Redesigning an antibody Fv against an archaeal plasmid stabilization protein

A tyrosine on a surface loop was the landmark of this site. The loop belonged to a plasmid stabilization protein from unclassified Candidatus Altiarchaeales, and it ran between a helix and a strand that completed the binding surface. All structures here, and all gains, losses and ties, were estimated by computation rather than measured.

The target, possibly one domain of the protein: MSYSIRYHPNVKKYVGKLNKKDRTRIEKRIEILREDPYPTDTKFIKSKRYKNLKIFRIRCGKFRILYYVRHEKLIVVIVEIDKRERVY

The starting Fv: VH: QVQLEQSGAEVKKPGSSVKVSCKASGPTDDNYFLSWVRQAPGQGLEWMGRIFIVVSYTNYAQKFQGRVTFTADKSTATSYMELRSLKSEDTAVYYCARFTPTDYISGLDVWGLGTTVTVSS VL: DIVMTQSPLSLPVIPGEPASISCRSSQSLVDIYGIIRLDWYLQKPGQSPQLLIYLLSNRASGVPDRFSGSGSGTDFTLTISRVEAEDVGVYYCLQNLLSYLPTFGGGTKLEIK

This is the structural model for those sequences.
Amino acid sequence: MSYSIRYHPNVKKYVGKLNKKDRTRIEKRIEILREDPYPTDTKFIKSKRYKNLKIFRIRCGKFRILYYVRHEKLIVVIVEIDKRERVY
Amino acid sequence: QVQLEQSGAEVKKPGSSVKVSCKASGPTDDNYFLSWVRQAPGQGLEWMGRIFIVVSYTNYAQKFQGRVTFTADKSTATSYMELRSLKSEDTAVYYCARFTPTDYISGLDVWGLGTTVTVSS
Amino acid sequence: DIVMTQSPLSLPVIPGEPASISCRSSQSLVDIYGIIRLDWYLQKPGQSPQLLIYLLSNRASGVPDRFSGSGSGTDFTLTISRVEAEDVGVYYCLQNLLSYLPTFGGGTKLEIK
Repeated sequence: MSYSIRYHPNVKKYVGKLNKKDRTRIEKRIEILREDPYPTDTKFIKSKRYKNLKIFRIRCGKFRILYYVRHEKLIVVIVEIDKRERVY
Repeated sequence: QVQLEQSGAEVKKPGSSVKVSCKASGPTDDNYFLSWVRQAPGQGLEWMGRIFIVVSYTNYAQKFQGRVTFTADKSTATSYMELRSLKSEDTAVYYCARFTPTDYISGLDVWGLGTTVTVSS
Repeated sequence: DIVMTQSPLSLPVIPGEPASISCRSSQSLVDIYGIIRLDWYLQKPGQSPQLLIYLLSNRASGVPDRFSGSGSGTDFTLTISRVEAEDVGVYYCLQNLLSYLPTFGGGTKLEIK
């Protein structure tokens, strides 16, 4: 069973601005979700921004990739990618 | 400290079904995978599949696809493995084992004590 | 499915001596991040399995430092630098490559001579 991947427009822009190495790694990481939307490194995130959706997080190096899944339509929607560094 | 408590031993006839329970003790956190692993007498470990508790999403090993169903009841922190159309070669100890996805630890870090299922005529 | 092959099937050892257990995979276990997704488990007599080593070389909590894991792509070794009596049991490798379903090796029984 294979899922289609959709990107939020802001995420599509963000990925487009990354250097080629980071973009390639992130795209390969996201492609895994086509075959398994919940890889063993998946974490459920209680999201204030997306309170009516179950948001899941996977990692790609220092990047965190947030998404939700529409099982009935076989769609994975990438809603956010960020680079979490120490800020304090 | 998290522990996995499994239901008691079962004796079944060929063609019947068995449903083994696995209850997590401690604070409920649905953010984990529960795997089912079996071991026939004198044999090695065999991974049967897993369930991601948050959404009850299952992955089954090909050998068991169509014969096994994993379910979870979040209100009781109890998960179930049902194996149908039992055969004598399904005689084994059935373990539940937890995988908690973290940045620092991987692997099946908490195991139940096992449930012996004997299939005999 | 990824096939995991362990050797030897049985390994008799003298206490205090080193031991090595081999595991081989039918394809590379290196994920897209360069992490090798191989774990080791020990099942002592009459007990449930317990996590020993995760992600090739990381010892689980409470595991003595005489246990170490190493390897590359498809060939992996669990090493016990000085075998103790309590180390007896069956050792299993497990692959957990993200795009595949996990599979165990066939097991290696460690015995005291």

Numbering runs sequentially along each chain rather than by an antibody scheme. Binder residues carry VH or VL, and unprefixed residues are the target's.

That tyrosine, Y38, lay against VH F33 of CDR-H1 and VH F52, VH V55 and VH Y57 of CDR-H2. Nearby, VH R50 formed a salt bridge with D36, and VH N31 hydrogen-bonded to the backbone of F44. CDR-H3 covered T40 to T42, while CDR-L1 reached K28, R29 and C60. A script chose the mutations, making each candidate from the running best.

1. VH P101S+S106Y, checked in silico, looked like an upgrade. In CDR-H3, the proline had rested against D41 and T42, whereas the serine only grazed D41 and K43. The new tyrosine brushed D41 from a position that had made no steady contact. Elsewhere, VH Y57 gained a hydrogen bond to D36, and VH D103 traded a salt bridge with R57 for one with R84. Removing the proline may have let the loop resettle, but neither mutation could be credited alone. Both were carried forward.

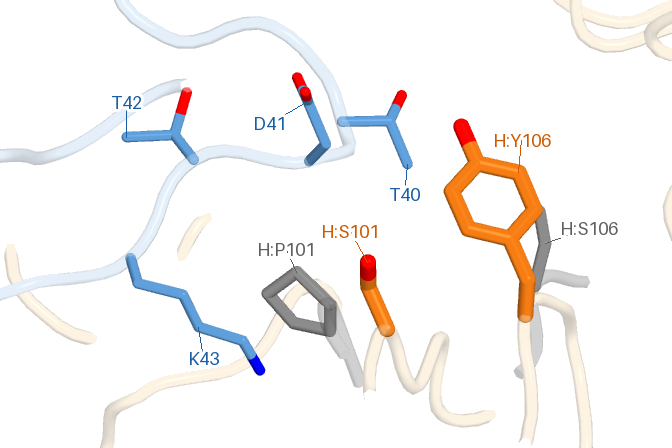
VH P101S+S106Y beside target T40 to K43, with old side chains gray, new ones orange and target residues blue. Here and below, any dashes link polar atoms that lie close in one sampled model; the description keeps to bonds found in a majority of the models.

2. The binder was altered by VH F33Q+F52L+V54L and VL Y33Q, and its predicted grip tightened. VH Q33 replaced aromatic packing along Y38 to T40 with a hydrogen bond to the T40 backbone. VH L52 kept Y38 and F56 but let go of T42, and the longer VH L54 reached K54 as well as F44. VL Q33 gave up the tyrosine's hydrogen bond to R29 and bonded to the backbone of C60 and G61. VH R50 also found the Y38 backbone. Exposed main chain plausibly suited flexible amides better than rings, although the individual effects were not separated. All four were kept.

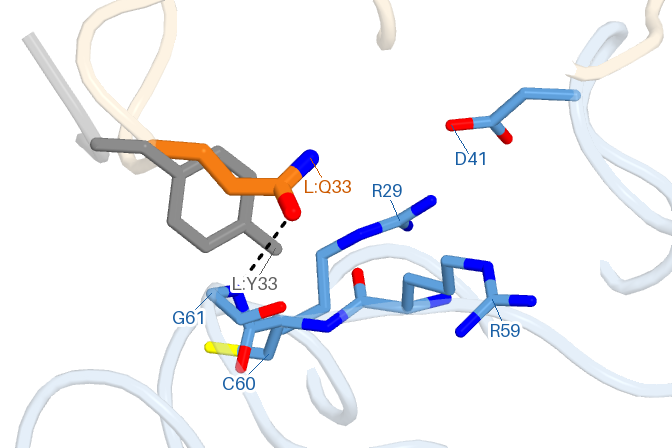
VL Y33Q with target R29, D41 and R59 to G61.

3. With VH V55A+Y106H, predicted binding deteriorated. The valine had touched Y38, K54 and F56, and alanine reached only Y38. VH Y106, by now hydrogen-bonded to T40, became a histidine that merely skimmed D41. Lost hydrophobic cover in CDR-H2 was a reasonable explanation, though either mutation could have contributed. Neither was retained.

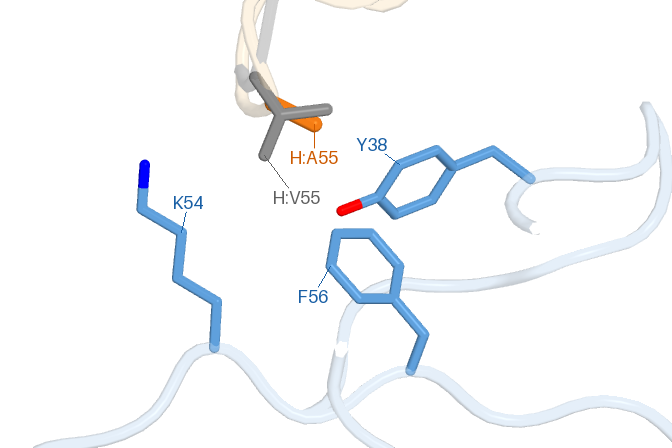
VH V55A with target Y38, K54 and F56.

4. VL Y100T appeared inconsequential for modelled binding. Neither the tyrosine nor the threonine at this CDR-L3 position held a steady contact with the target, so the ring presumably had little to offer the interface. The running best stayed as it was.

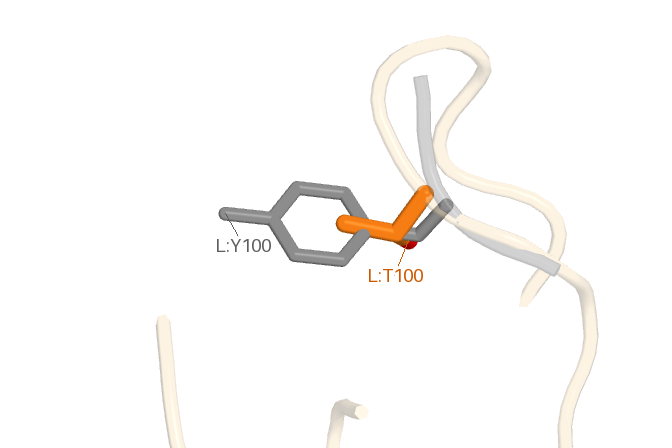
VL Y100T, with no target residue near enough to draw.

5. Swapped into the running best, VH N31L+L54Y+Y57D and VL S99N severely impaired predicted binding. The complex could no longer be modelled reliably, leaving only the old contacts to reason from. Leucine lacked the amide with which VH N31 could bond to the F44 backbone, and tyrosine added bulk beside F44 and K54. Aspartate at VH 57 removed a ring lying along D36 to Y38 and risked repelling D36. VL S99 had only grazed target I32. The set was discarded with no single cause identified.

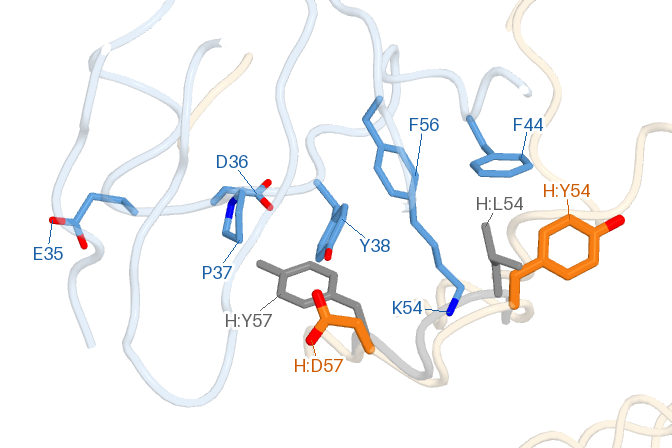
VH L54Y+Y57D laid onto the earlier design's pose, with target E35 to Y38, F44, K54 and F56.

6. VH Y106F was a probable wash in the model. Removing the hydroxyl cost the hydrogen bond to T40, while the ring settled against D41. Either that bond was worth little or the new packing made up for it, which suggested that its loss alone did not explain candidate 3. Tyrosine stayed.

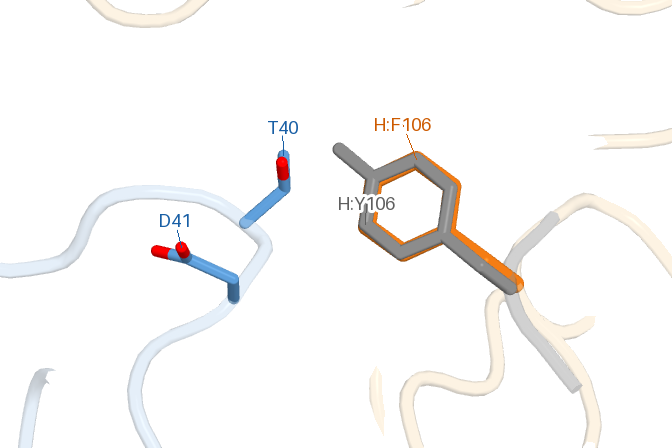
VH Y106F with target T40 and D41.

7. VH D30V+V55F looked like a major downgrade in silico. No dependable binding geometry emerged. VH D30 had leaned on F44, and VH V55 had fitted against Y38, K54 and F56. A phenyl ring may have been too large for that space, but the loss of the CDR-H1 aspartate could also have mattered. Both were dropped.

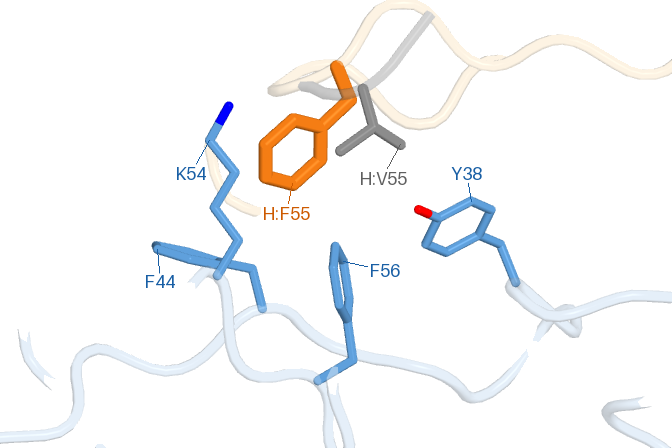
VH V55F with target Y38, F44, K54 and F56.

8. VH L54F+V55D sharply loosened the predicted grip. Again the Fv could not be placed with confidence. These neighbors had together covered Y38, F44, K54 and F56. Enlarging one and charging the other probably spoiled that fit, since a carboxylate is costly to bury against aromatic rings, even with a lysine nearby. The leucine and valine remained.

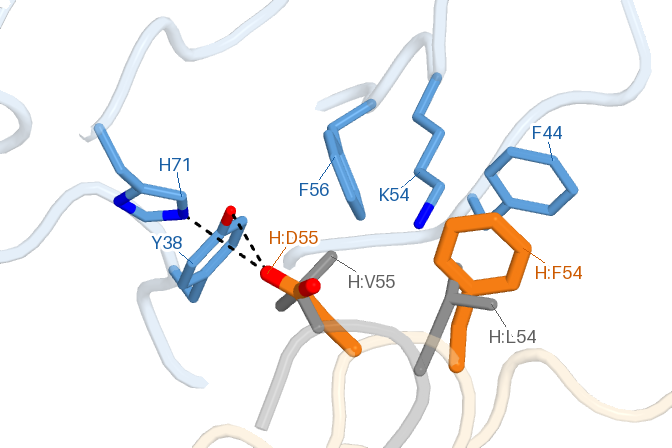
VH L54F+V55D with target Y38, F44, K54, F56 and H71.

9. With VL S99G, predicted binding improved over the running best. Serine and glycine both made only glancing contact with target I32, and the differences lay elsewhere. VL L98 now rested on that isoleucine, VL I32 reached R25, and VH L54 picked up F56, while VH Y57 lost its packing against D36. Glycine's backbone freedom may have let CDR-L3 seat better on the helix. It was carried forward.

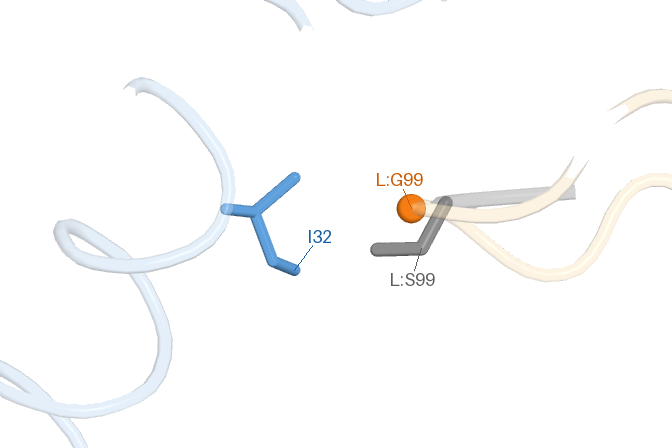
VL S99G with target I32.

10. VL I32V+Y100T appeared beneficial to modelled binding. The shorter valine in CDR-L1 kept K28 and lost R25, and position 100 still made no steady contact. Because VL Y100T had been neutral in candidate 4, the valine was the likelier contributor, though the background had since changed. The contacts did not explain the gain. Both mutations joined the running best.

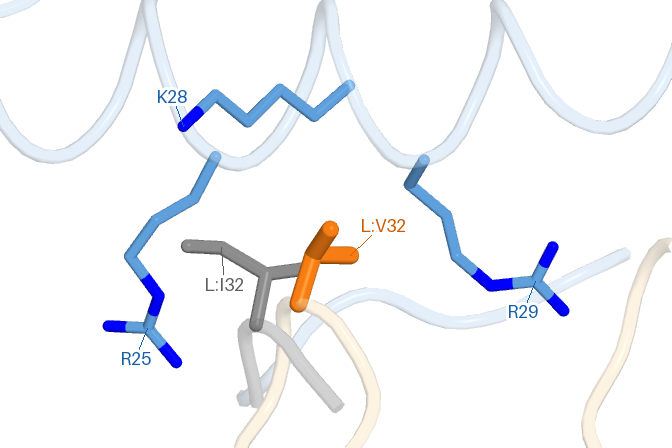
VL I32V with target R25, K28 and R29.

11. Introducing VH N31D and VL P102W greatly impaired predicted binding. The aspartate preserved the contact with F44, including the backbone hydrogen bond, but lost K43. The tryptophan just reached T40 from a CDR-L3 position that had made no steady contact. Despite some new contacts elsewhere, CDR-H2 suffered: VH R50 left T40, VH L52 left F56, and VH Y57 lost its bond to D36. The pair was not kept.

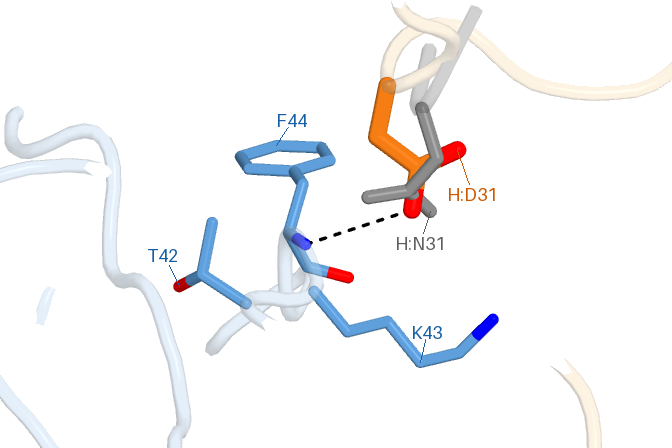
VH N31D with target T42, K43 and F44.

12. VH D30N+S101L was a probable impairment by computation. Asparagine lay against F44 much as aspartate had. VH S101 had by this point acquired a hydrogen bond from its backbone to K43, and leucine exchanged it for packing against D41 and K43. A greasy side chain may have been a poor match for those charged residues, although the charge removed at VH 30 was another possible cause. Both were set aside.

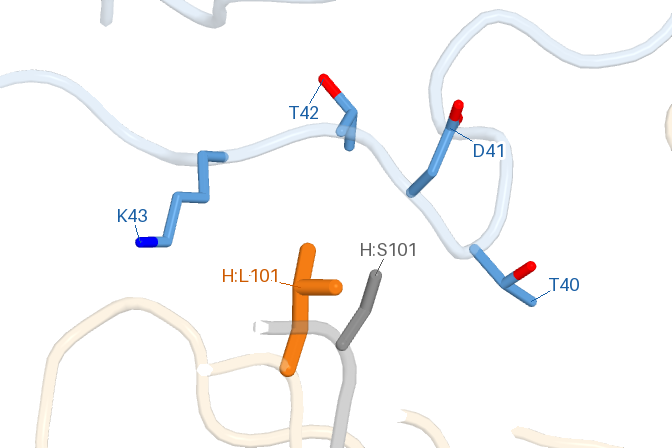
VH S101L with target T40 to K43.

13. VH N31H+T102S looked like a downgrade in silico. Histidine still touched F44 but lost both its backbone hydrogen bond and the K43 contact. Serine gave up the threonine's faint contact with K43, and the neighboring VH S101 lost its bond to that lysine. A new salt bridge from VH D30 to K46 apparently did not make up for the weaker hold on K43 and F44. The running best was unchanged.

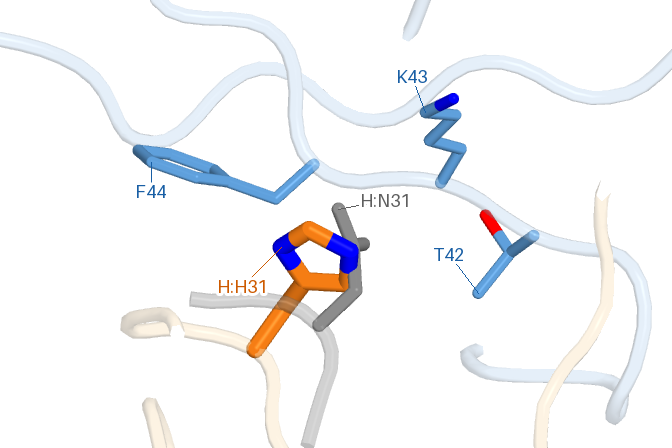
VH N31H with target T42, K43 and F44.

14. VL P102W on its own loosened the predicted grip. The tryptophan again only brushed T40, and the same CDR-H2 contacts disappeared as in candidate 11. Replacing the proline with a bulky ring thus seemed to disturb the interface well beyond its own position. The drop was smaller than in candidate 11, implying that VH N31D had added a penalty there. Proline was retained.

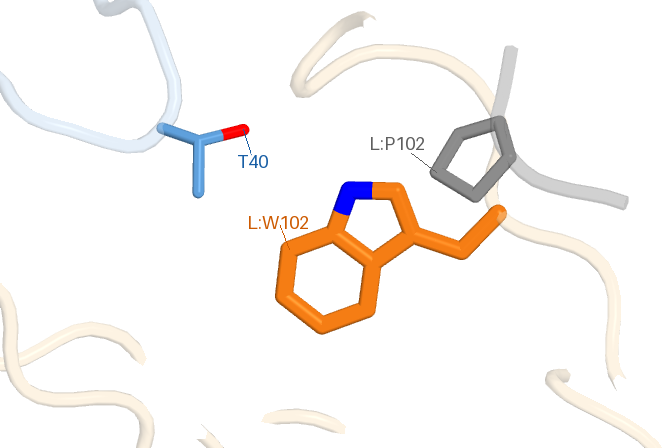
VL P102W with target T40.

15. With VH F99L, predicted binding held steady. Leucine lay against T40 as phenylalanine had, suggesting that this CDR-H3 position needed hydrophobic cover more than an aromatic ring. Small gains and losses elsewhere apparently balanced out, and phenylalanine stayed.

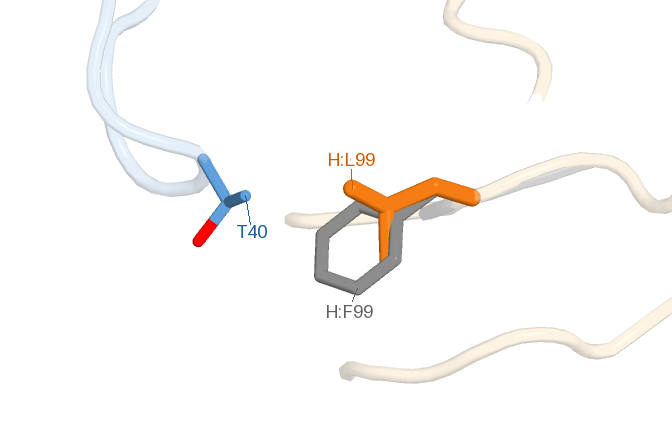
VH F99L with target T40.

16. VH N31D+Q33F appeared strongly detrimental to modelled binding. The restored phenylalanine lay along Y38 to T40 again, at the expense of glutamine's bond to the T40 backbone. Aspartate still touched F44 but lost the backbone bond and K43. The bonds from VH R50 to Y38 and from VH S101 to K43 also vanished. Extra packing seemed a poor substitute for this polar network, though the two mutations could not be disentangled. Neither was adopted.

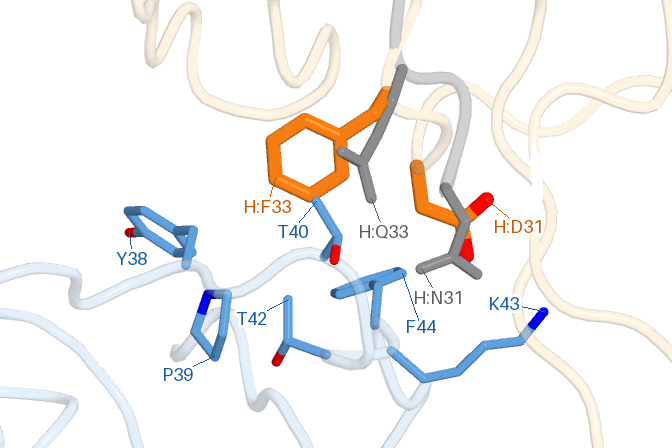
VH N31D+Q33F with target Y38 to T40 and T42 to F44.

17. Swapped in together, VH N31D and VL Q33N+R37K+A60F impaired predicted binding. This time VH D31 formed a salt bridge with K43 and kept the F44 backbone bond. VL N33 held on to C60 and G61, exchanging contact with R29 for a hydrogen bond to R25. VL K37, however, lost the salt bridge that arginine had made with D41, perhaps because lysine has less reach. VL 60, in CDR-L2, stayed clear of the target. The lost bridge and the aspartate were both plausible causes, and the set was dropped.

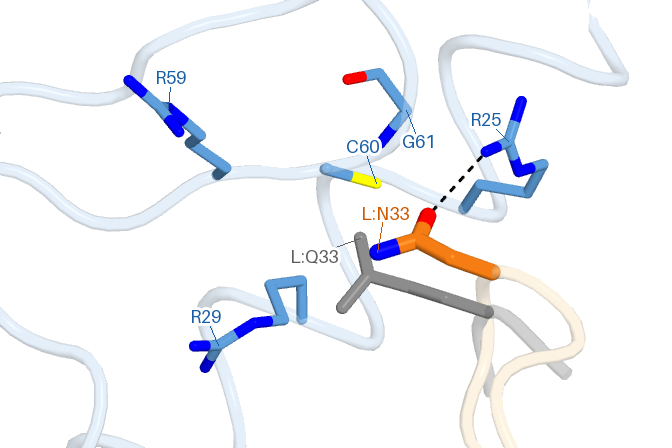
VL Q33N with target R25, R29 and R59 to G61.

18. VH N31G+L52I+V55M with VL V32I was a probable impairment in the model. Glycine left only a trace of contact with F44, and the beta-branched VH I52 kept Y38 but lost F56. VH M55 reached the same residues as valine, and VL I32 still met K28. The bonds from VH Q33 to T40 and from VH Y57 to D36 were lost too. The contacts pointed toward VH 31 and 52 without isolating either, and nothing was carried forward.

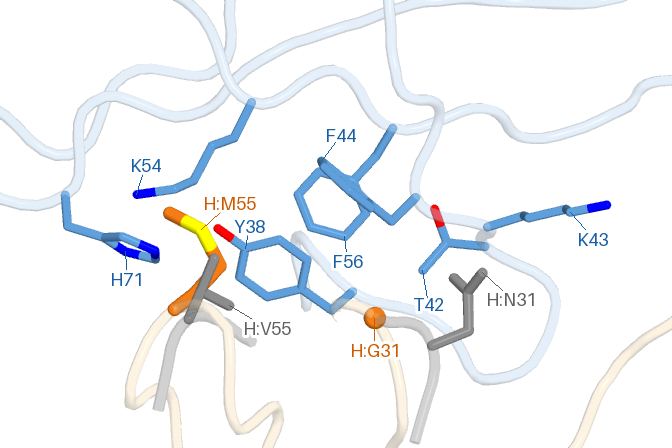
VH N31G+V55M with target Y38, T42 to F44, K54, F56 and H71.

The best design overall was candidate 10, which combined VH F33Q+F52L+V54L+P101S+S106Y with VL I32V+Y33Q+S99G+Y100T. It was predicted to bind far better than the starting Fv, with a confidently modelled interface.

Its sequence: VH: QVQLEQSGAEVKKPGSSVKVSCKASGPTDDNYQLSWVRQAPGQGLEWMGRILILVSYTNYAQKFQGRVTFTADKSTATSYMELRSLKSEDTAVYYCARFTSTDYIYGLDVWGLGTTVTVSS VL: DIVMTQSPLSLPVIPGEPASISCRSSQSLVDVQGIIRLDWYLQKPGQSPQLLIYLLSNRASGVPDRFSGSGSGTDFTLTISRVEAEDVGVYYCLQNLLGTLPTFGGGTKLEIK

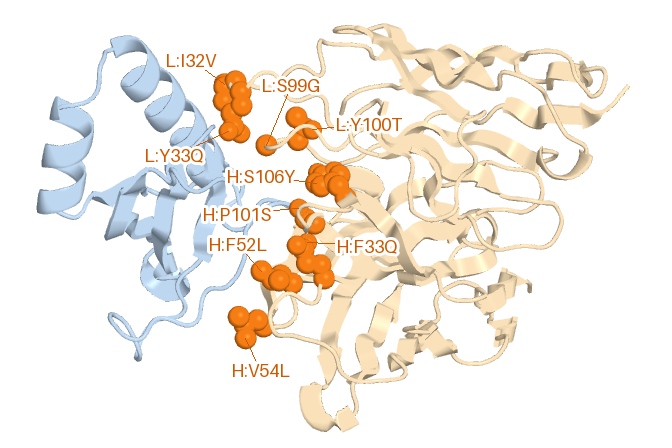
The whole final complex, with the target pale blue, the binder pale orange and side chains that differ from the start as orange spheres.

Taken together, the predictions favored medium-sized aliphatic side chains over the target's Y38, F44 and F56, supplied by VH L52, L54 and V55, with the ring of VH Y57 along D36 to Y38. Around that patch they favored neutral amides facing exposed main chain: VH N31 at F44, VH Q33 at T40 and VL Q33 at G61. Arginines at VH 50 and VL 37 paired with D36 and D41. Small residues suited VH 101, VL 32 and VL 99, while VH 99 accepted phenylalanine or leucine and VH 106 either tyrosine or phenylalanine.

The predictions disfavored tryptophan at VL 102 and every candidate that replaced VH N31 or VH V55, put a ring at VH 54, or placed an acid at VH 57. Only the tryptophan was tested alone, so the rest are cautions drawn from combinations.